The target was a pyridoxamine 5'-phosphate oxidase N-terminal domain-containing protein.

Target sequence: MAKLTQDMKDIMEKTRGYSVATCTKGGIPNVVAMHFVKILSDDEIMMAQIFLKKSFENIQQNPTIAIAVWDYDVKPRKGYQFKGIARIETSGKNYDMAVEMVKAEKPDLTPKSAIVVKITDIFSISPGPNAGKNVEEIE

Starting nanobody binder, numbered sequentially along the chain: QVQLVESGGGLVRTGGSLRLSCAASGSISDSYVIKWYRQAPGLQREWIATILSPGLVSYASSVEGRFTGSRENEETVYLYLNNLEPEDTAVYYCEVIGAEPPPTYWGQGTQVTVSS

This is the structural model for those sequences.
């Protein structure tokens, strides 16, 4: 079972943004940068949807999502790709957390939804012998 | 709660083939993801495949090119094991991701035994 480690959480807290990939049912890719992301648990991440149009449309037809983060301040540089399945929440605890997170930094903005990602796999994208490997196969 | 049952294991010779099944007690939603694991005696459980959707499967390097995952309907997911080696001897398990409530137990699994 894929779980966020402390190392992954540290990179997520340090990053200035997340690269988020979605695609249509037909596989046409879209990538955006996202700022408002919160760790919910060892296997769930929440993103606040404020301005996303294409990514939001893609998630509705194909819930598969990929999220990449990097830390360039260490050598060798570190990176992870989180793969998962997204659900859209427009009310409830996760949505309220999204509103609170966004309003703390941008008081005039209200997210349209919380995009909650259940992590299915985590890949190392750091350079080196483990590049591209699922973290569950690294020993 | 979705419950999964593994089946299709057995005794085969080196180079043989098997088809494992992961059958659901209910419908497997298109949004669910199925993962395959195996556990040899005295070893930790090892990830071997993730089936995201029909035709979209990732594999551990130890099985890539020999194993093929398939999601053919809403009730059953398959893992085709080809060119089996004695090192593939293990109990094989499946796991569903995205179901609510999530399953809390591994199933009994299905034994694969590869003789030299």
């Amino acid at each position: 079972m894929a779980k966020l480690t402390q190392d992954m959480k540290d990179i997520m807290e340090k990053t200035r943004g997340y690269s988020v990939a979605t695609c249509t049912k037909g596989g046409i890719p879209n990538v955006v940068a996202m700022h408002f992301v919160k760790i919910l648990s060892d296997d769930e991440i929440m993103m606040a949807q404020i301005f996303l149009k294409k990514s939001f449309e893609n998630i509705q037809q194909n819930p598969t999502i990929a999220i990449a983060v990097w830390d360039y301040d260490v050598k060798p540089r570190k990176g992870y790709q989180f793969k998962g399945i997204a659900r859209i929440e427009t009310s409830g605890k996760n949505y309220d957390m999204a509103v609170e997170m966004v309003k703390a930094e941008k008081p005039d903005l209200t997210p349209k939804s919380a995009i909650v990602v259940k992590i299915t796999d985590i890949f190392s994208i750091s350079p080196g012998p483990n590049a591209g490997k699922n973290v569950e196969e690294i020993e | 709660q979705v419950q999964l049952v593994e089946s299709g294991g057995g005794l085969v010779r080196t180079g043989g083939s098997l088809r494992l099944s992961c059958a659901a007690s209910g419908s497997i939603s298109d949004s669910y993801v199925i993962k395959w694991y195996r556990q040899a005696p005295g070893l930790q459980r090892e990830w071997i495949a993730t089936i995201l959707s029909p035709g979209l499967v990732s594999y551990a390097s130890s099985v890539e090119g020999r194993f093929t995952g398939s999601r053919e309907n809403e009730e059953t997911v398959y893992l085709y094991l080809n060119n089996l080696e004695p090192e593939d001897t293990a109990v094989y398990y499946c796991e569903v991701i995205g179901a609510e409530p999530p399953p809390t137990y591994w199933g009994q699994g299905t034994q694969v035994t590869v003789s030299s």

All the structures and binding outcomes here were predicted by computer, and none was measured in an experiment.

## Variant 1

We began with K35R, T50L and E95P. Predicted affinity for the target worsened sharply, so the starting design remained the template, the best design so far on which changes were made.

In the template, binder Lys35 formed salt bridges with target Asp121 and Glu136 and a hydrogen bond to the backbone of target Thr120. Binder Thr50 hydrogen-bonded to that same Asp121, while binder Glu95 only grazed target Met1. The variant could not be placed reliably on the target. Arginine keeps the charge but alters its geometry, leucine has no hydroxyl, and proline can disrupt a strand, so any of the three could have done the damage.

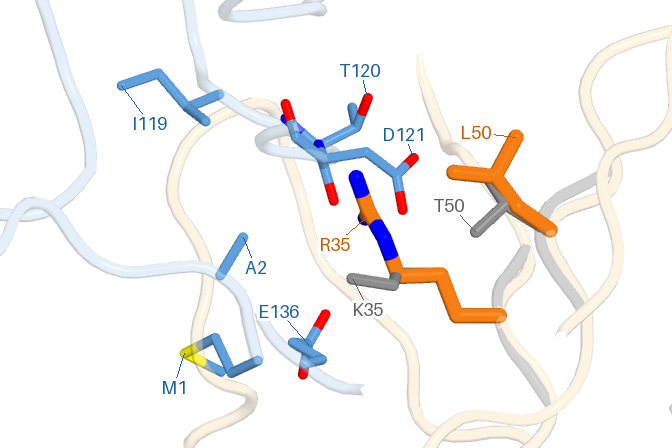
K35R and T50L are laid onto the template's pose near target Thr120, Asp121 and Glu136, with old side chains gray, new ones orange and target residues blue. Throughout, dashed lines are the polar contacts of just the one model drawn; only those that persist from model to model count as bonds in the text.

## Variant 2

What happened to predicted binding with V33F, L52V and I97H was that it fell a long way, and the template stood.

Binder Val33 had rested against target Thr120, binder Ile97 against target Lys118 and Thr120, and binder Leu52 had just brushed that threonine. Afterward, no dependable binding arrangement emerged. Perhaps rings did not fit where the aliphatic side chains had sat, though the changes were not tested separately.

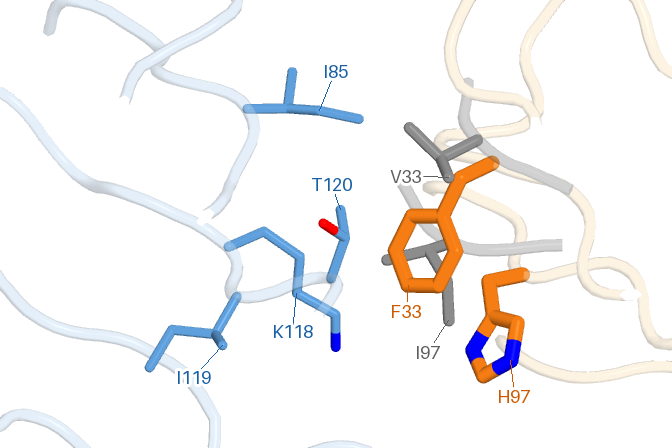
V33F and I97H are shown near target Ile85, Lys118 and Thr120.

## Variant 3

Carrying S31K, T50E and L52I, the nanobody was predicted to be a far weaker binder than the template, and the changes were dropped.

Binder Ser31 had only skimmed target Pro63 and Ile85, and binder Leu52 had been similarly marginal. The likeliest culprit was T50E, which replaced a hydrogen-bond partner of target Asp121 with a negative charge that should repel it. That remained an inference, because the variant's position on the target was uncertain.

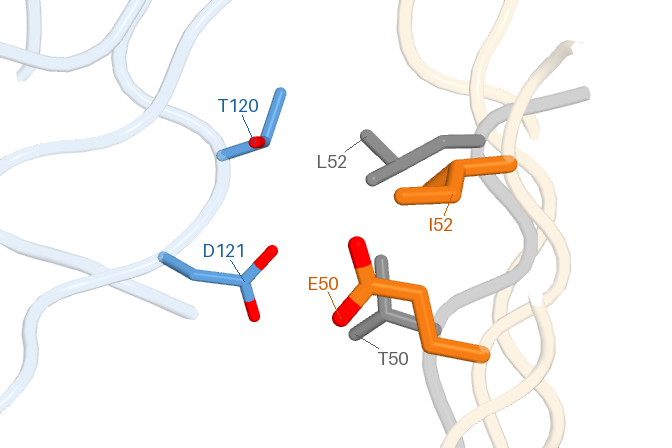
T50E and L52I are shown beside target Thr120 and Asp121.

## Variant 4

With S31G, K35D, T50P and G98T, the binder was expected to bind much less tightly. The template stayed in place.

Again there was no trustworthy complex to inspect. K35D reversed the charge facing target Asp121 and Glu136, and T50P removed the hydroxyl that had served Asp121. Those seemed costlier than the changes at binder Ser31 and Gly98, which had only lightly touched target Ile85.

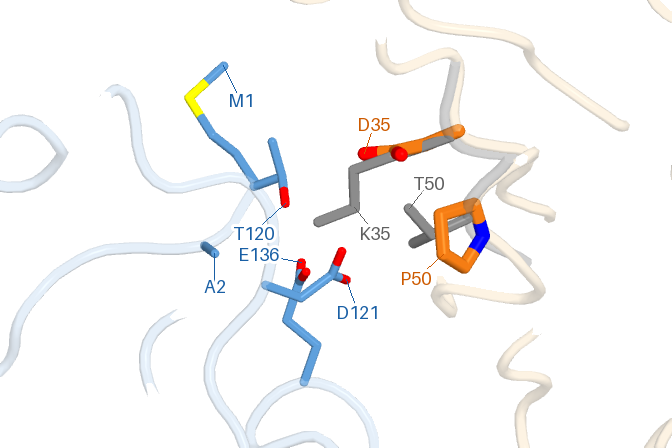
K35D and T50P are laid onto the template's pose near target Thr120, Asp121 and Glu136.

## Variant 5

Here S31L was examined alone. Modelled binding was enhanced, and this variant became the template.

Where the binder's serine had scarcely reached target Pro63, leucine packed against it. A proline ring offers a nonpolar surface, which plausibly suited the longer, greasier side chain. In another loop, binder Ala99 gained packing on target Ile85 and a backbone hydrogen bond to target Arg87, so part of the benefit may have been indirect.

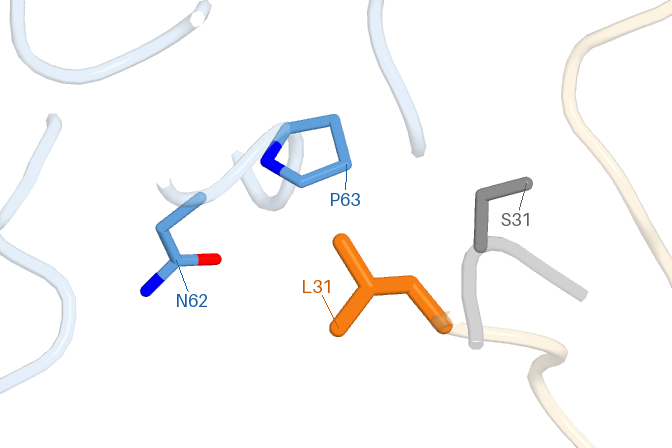
S31L is shown with target Asn62 and Pro63.

## Variant 6

Next came P103V. Computed affinity was roughly maintained, and the change was not carried forward.

Neither proline nor valine at binder position 103 held a lasting contact with the target, which fitted the outcome. Nearby, binder Glu100 and Pro102 began packing against target Arg87, but those additions brought no clear advantage.

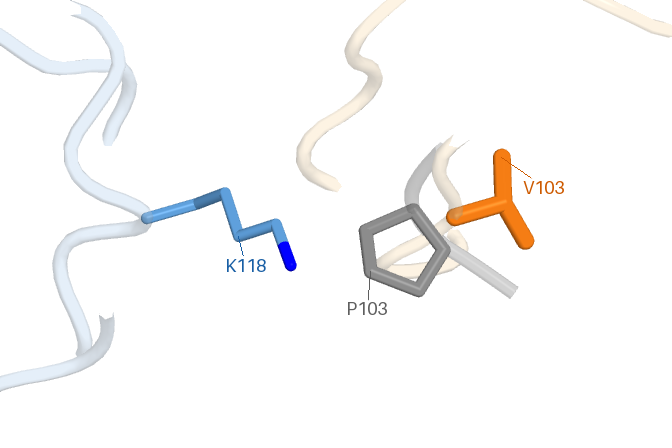
P103V is shown with target Lys118.

## Variant 7

What V33L, Y59W, A99Q and P101E did to predicted binding was to send it steeply down. None was kept.

In the template, binder Val33 lay against target Ile85 and Thr120, binder Ala99 engaged target Ile85 and Arg87, and binder Pro101 leaned on that arginine. Binder Tyr59 hardly reached target Glu137. The variant had no convincing placement. Larger side chains may have crowded a close fit, or losing the proline may have loosened the loop. A glutamate near target Arg87 might look attractive, but it did not rescue this combination.

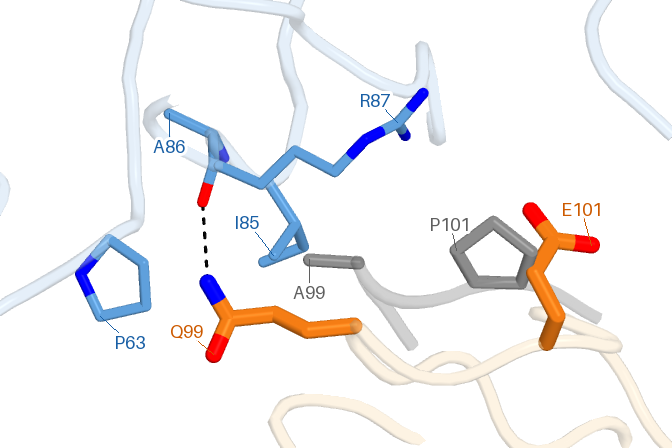
A99Q and P101E are shown near target Pro63, Ile85 and Arg87.

## Variant 8

Carrying Y32N, S53V and S58D, the nanobody was probably a weaker binder than the template, according to the prediction, and it was set aside.

None of the three original residues had touched the target consistently. Now binder Asp58 formed a salt bridge with target Lys83 and packed against target Phe123, binder Val53 grazed target Thr64, and binder Asn32 stayed unengaged. However, binder Ser61 lost a hydrogen bond to target Glu137, and binder Ala99 lost its hold on target Ile85 and Arg87. Those losses may have outweighed the new charge pair.

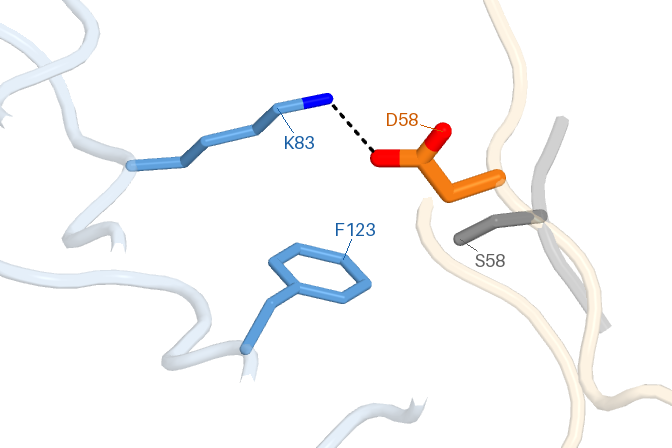
S58D is shown with target Lys83 and Phe123.

## Variant 9

With A99S, the binder was expected to bind about as tightly as before, so the template kept its alanine.

Serine preserved both the packing on target Ile85 and the backbone hydrogen bond to target Arg87. A backbone bond needs no particular side chain, and the added hydroxyl found no partner on the target, which probably explained why either small residue served.

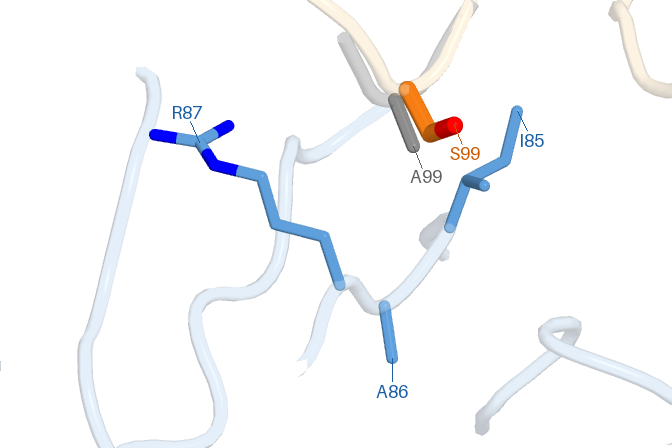
A99S is shown beside target Ile85, Ala86 and Arg87.

## Variant 10

Here V33K, G98Y and E100Q were examined. Predicted binding was greatly diminished, and the template was retained.

V33K put a long, charged side chain where valine had fitted against target Ile85 and Thr120. G98Y put a large ring on a binder residue that had just skirted target Ile85 and Lys118. Either seemed more disruptive than the change at binder Glu100, which had little contact with target Arg87, but the modelled complex was too uncertain to tell.

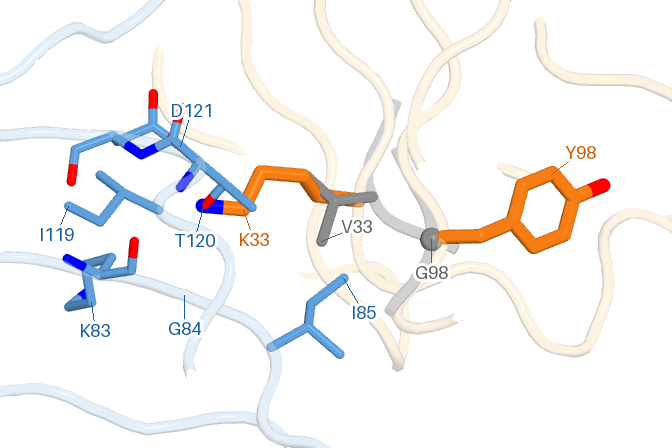
V33K and G98Y are laid onto the template's pose near target Lys83, Ile85, Thr120 and Asp121.

## Variant 11

Then came L52Y, S53I, P54F and A99S. Predicted affinity improved, and all four entered the template.

Binder positions 52 to 54, in CDR2, had lacked any stable contact. Now binder Tyr52 packed against target Lys83 and hydrogen-bonded to target Asp121, binder Ile53 met target Pro63 and Ile85, and binder Phe54 lay against target Lys25 and Asn62. Aromatic rings can cover the hydrocarbon stems of lysines, and isoleucine suits a nonpolar patch. Binder Ser99 kept alanine's contacts and had been neutral alone, so the gain probably came from the CDR2 changes as a group.

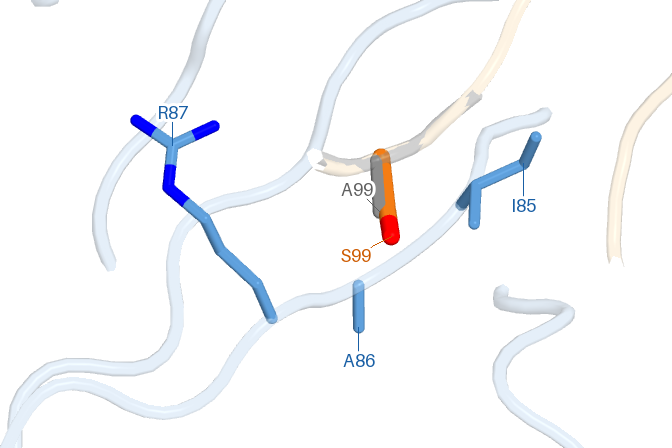
A99S, one of this variant's changes, is shown with target Ile85, Ala86 and Arg87.

## Variant 12

What happened to computed binding with L56S, S58D and T104R was that it went up, giving us a new template.

Binder Thr104 had packed against target Met1. Arginine kept that contact and added a salt bridge to target Asp43 and a hydrogen bond to the backbone of target Ile119, although it came close to the like charge of target Lys118. At binder position 58, a faint contact with target Phe123 gave way to a salt bridge with target Lys83, while position 56 remained unengaged. Binder Tyr52 lost its hydrogen bond to target Asp121, and binder Pro101 its packing on target Arg87. The new polar contacts presumably more than compensated, but no single change could be credited.

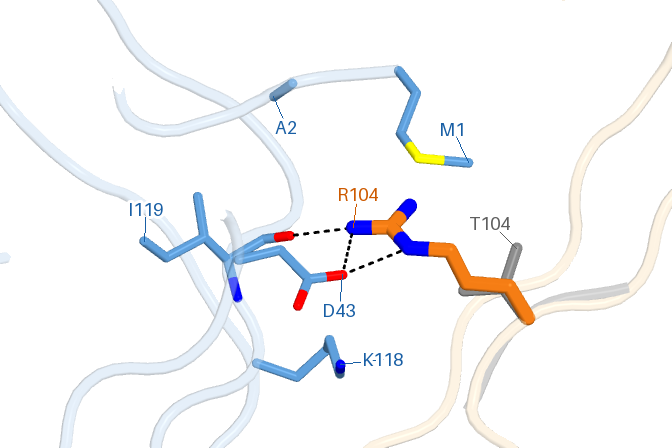
T104R is shown with target Met1, Asp43, Lys118 and Ile119.

## Variant 13

Carrying L31W, T50N, P101I and R104K, the nanobody was modelled as a much weaker binder than the template, and the changes were discarded.

No reliable docked structure resulted. Tryptophan may have been too bulky for leucine's place on target Pro63, and asparagine may have missed threonine's bond to target Asp121. Lysine lacks arginine's branched head, which had reached both target Asp43 and the Ile119 backbone. Binder Pro101 had only grazed target Arg87 in this template, though it could have shaped the loop.

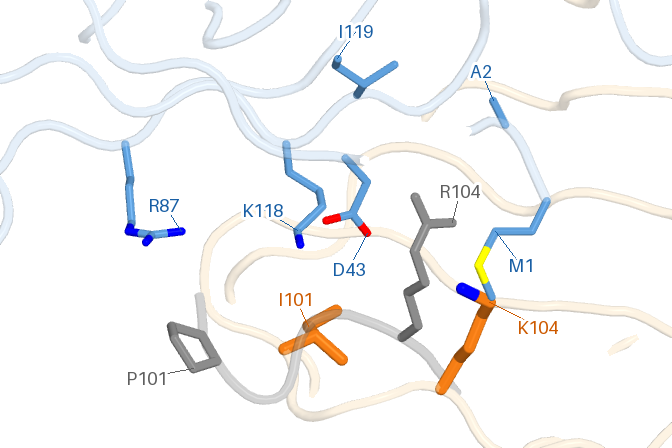
R104K and P101I are laid onto the template's pose near target Met1, Asp43, Arg87 and Ile119.

## Variant 14

With P102D, the binder was expected to bind more tightly, and the change joined the template.

Binder Pro102 had made no persistent contact. Now the backbones of binder Asp102, Gly98 and Glu100 hydrogen-bonded to target Lys118. The aspartate formed no salt bridge, so removing proline may have helped mainly by letting CDR3 rearrange around that lysine. The gain came even though binder Asp58 lost its salt bridge to target Lys83 and binder Pro103 stopped packing on target Lys118.

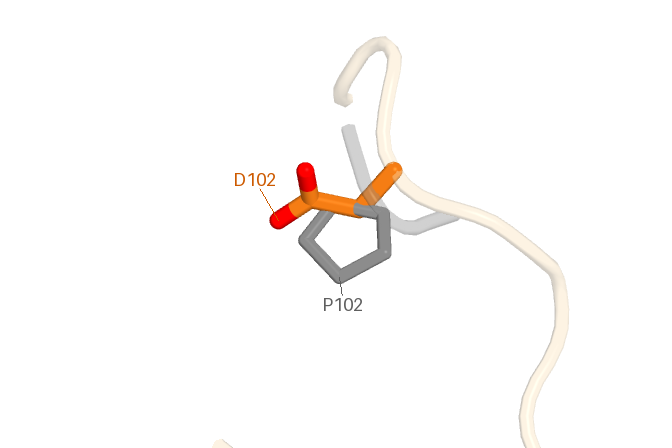
P102D is shown with no target residue close enough to be drawn.

## Variant 15

Here P103G was examined. Predicted binding was enhanced, and the change was kept.

The proline had no steady partner in this template, and glycine only brushed target Lys118, but neighboring binder Arg104 gained packing against target Asp43. Glycine's backbone freedom may have let that arginine settle more closely. Valine, neutral here in an earlier template, would have offered less freedom.

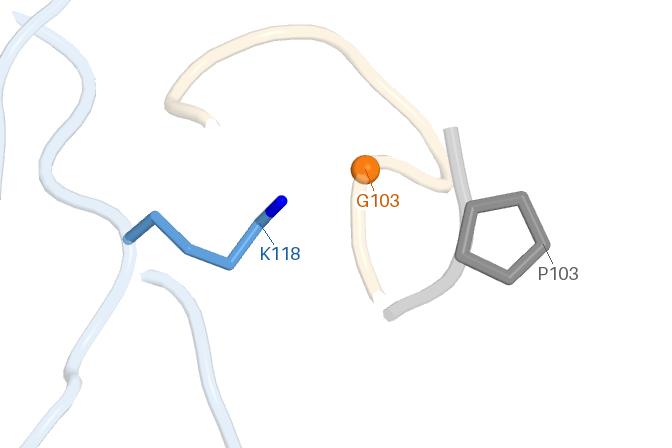
P103G is shown with target Lys118.

## The resulting design

Variant 15 was the best overall and was predicted to bind far better than the start, with a confidently modelled interface. It carried S31L, L52Y, S53I, P54F, L56S, S58D, A99S, P102D, P103G and T104R.

Final sequence: QVQLVESGGGLVRTGGSLRLSCAASGSISDLYVIKWYRQAPGLQREWIATIYIFGSVDYASSVEGRFTGSRENEETVYLYLNNLEPEDTAVYYCEVIGSEPDGRYWGQGTQVTVSS

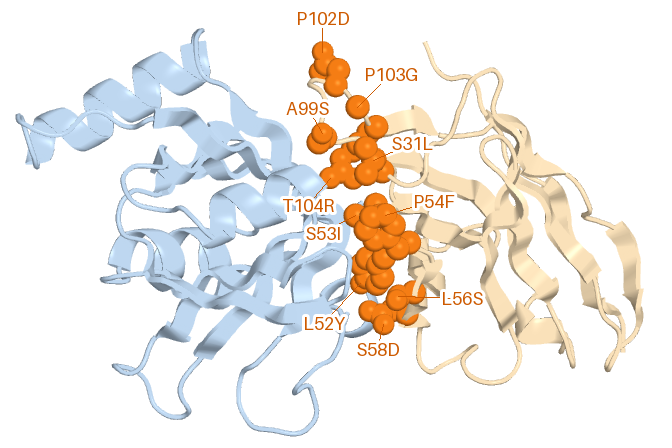
The whole final complex is shown with the target pale blue, the binder pale orange and side chains that differ from the start as orange spheres.

So what did this target want? The predictions favored keeping a polar core, with binder Lys35 facing target Asp121 and Glu136, and binder Thr50 bonding to that aspartate. Around it, binder Val33 and Ile97 supplied aliphatic packing on target Thr120. The binder's framework residues Tyr37, Trp47, Ser61 and Trp106 held the target's chain ends, at Met1 and around Glu136.

They also favored a wider rim on the binder: aliphatic side chains at 31 and 53 against target Pro63, and aromatics at 52 and 54 against target Lys83 and Lys25. In CDR3, they favored a small residue at 99, arginine at 104 toward target Asp43, and aspartate and glycine in place of the prolines at 102 and 103, with the loop's backbone engaging target Lys118.

They disfavored combinations that replaced binder Lys35 or Thr50, or that added bulk or charge at binder positions 33 and 98. Those changes always came with others, so the cautions rested on recurring patterns and chemistry rather than on isolated tests.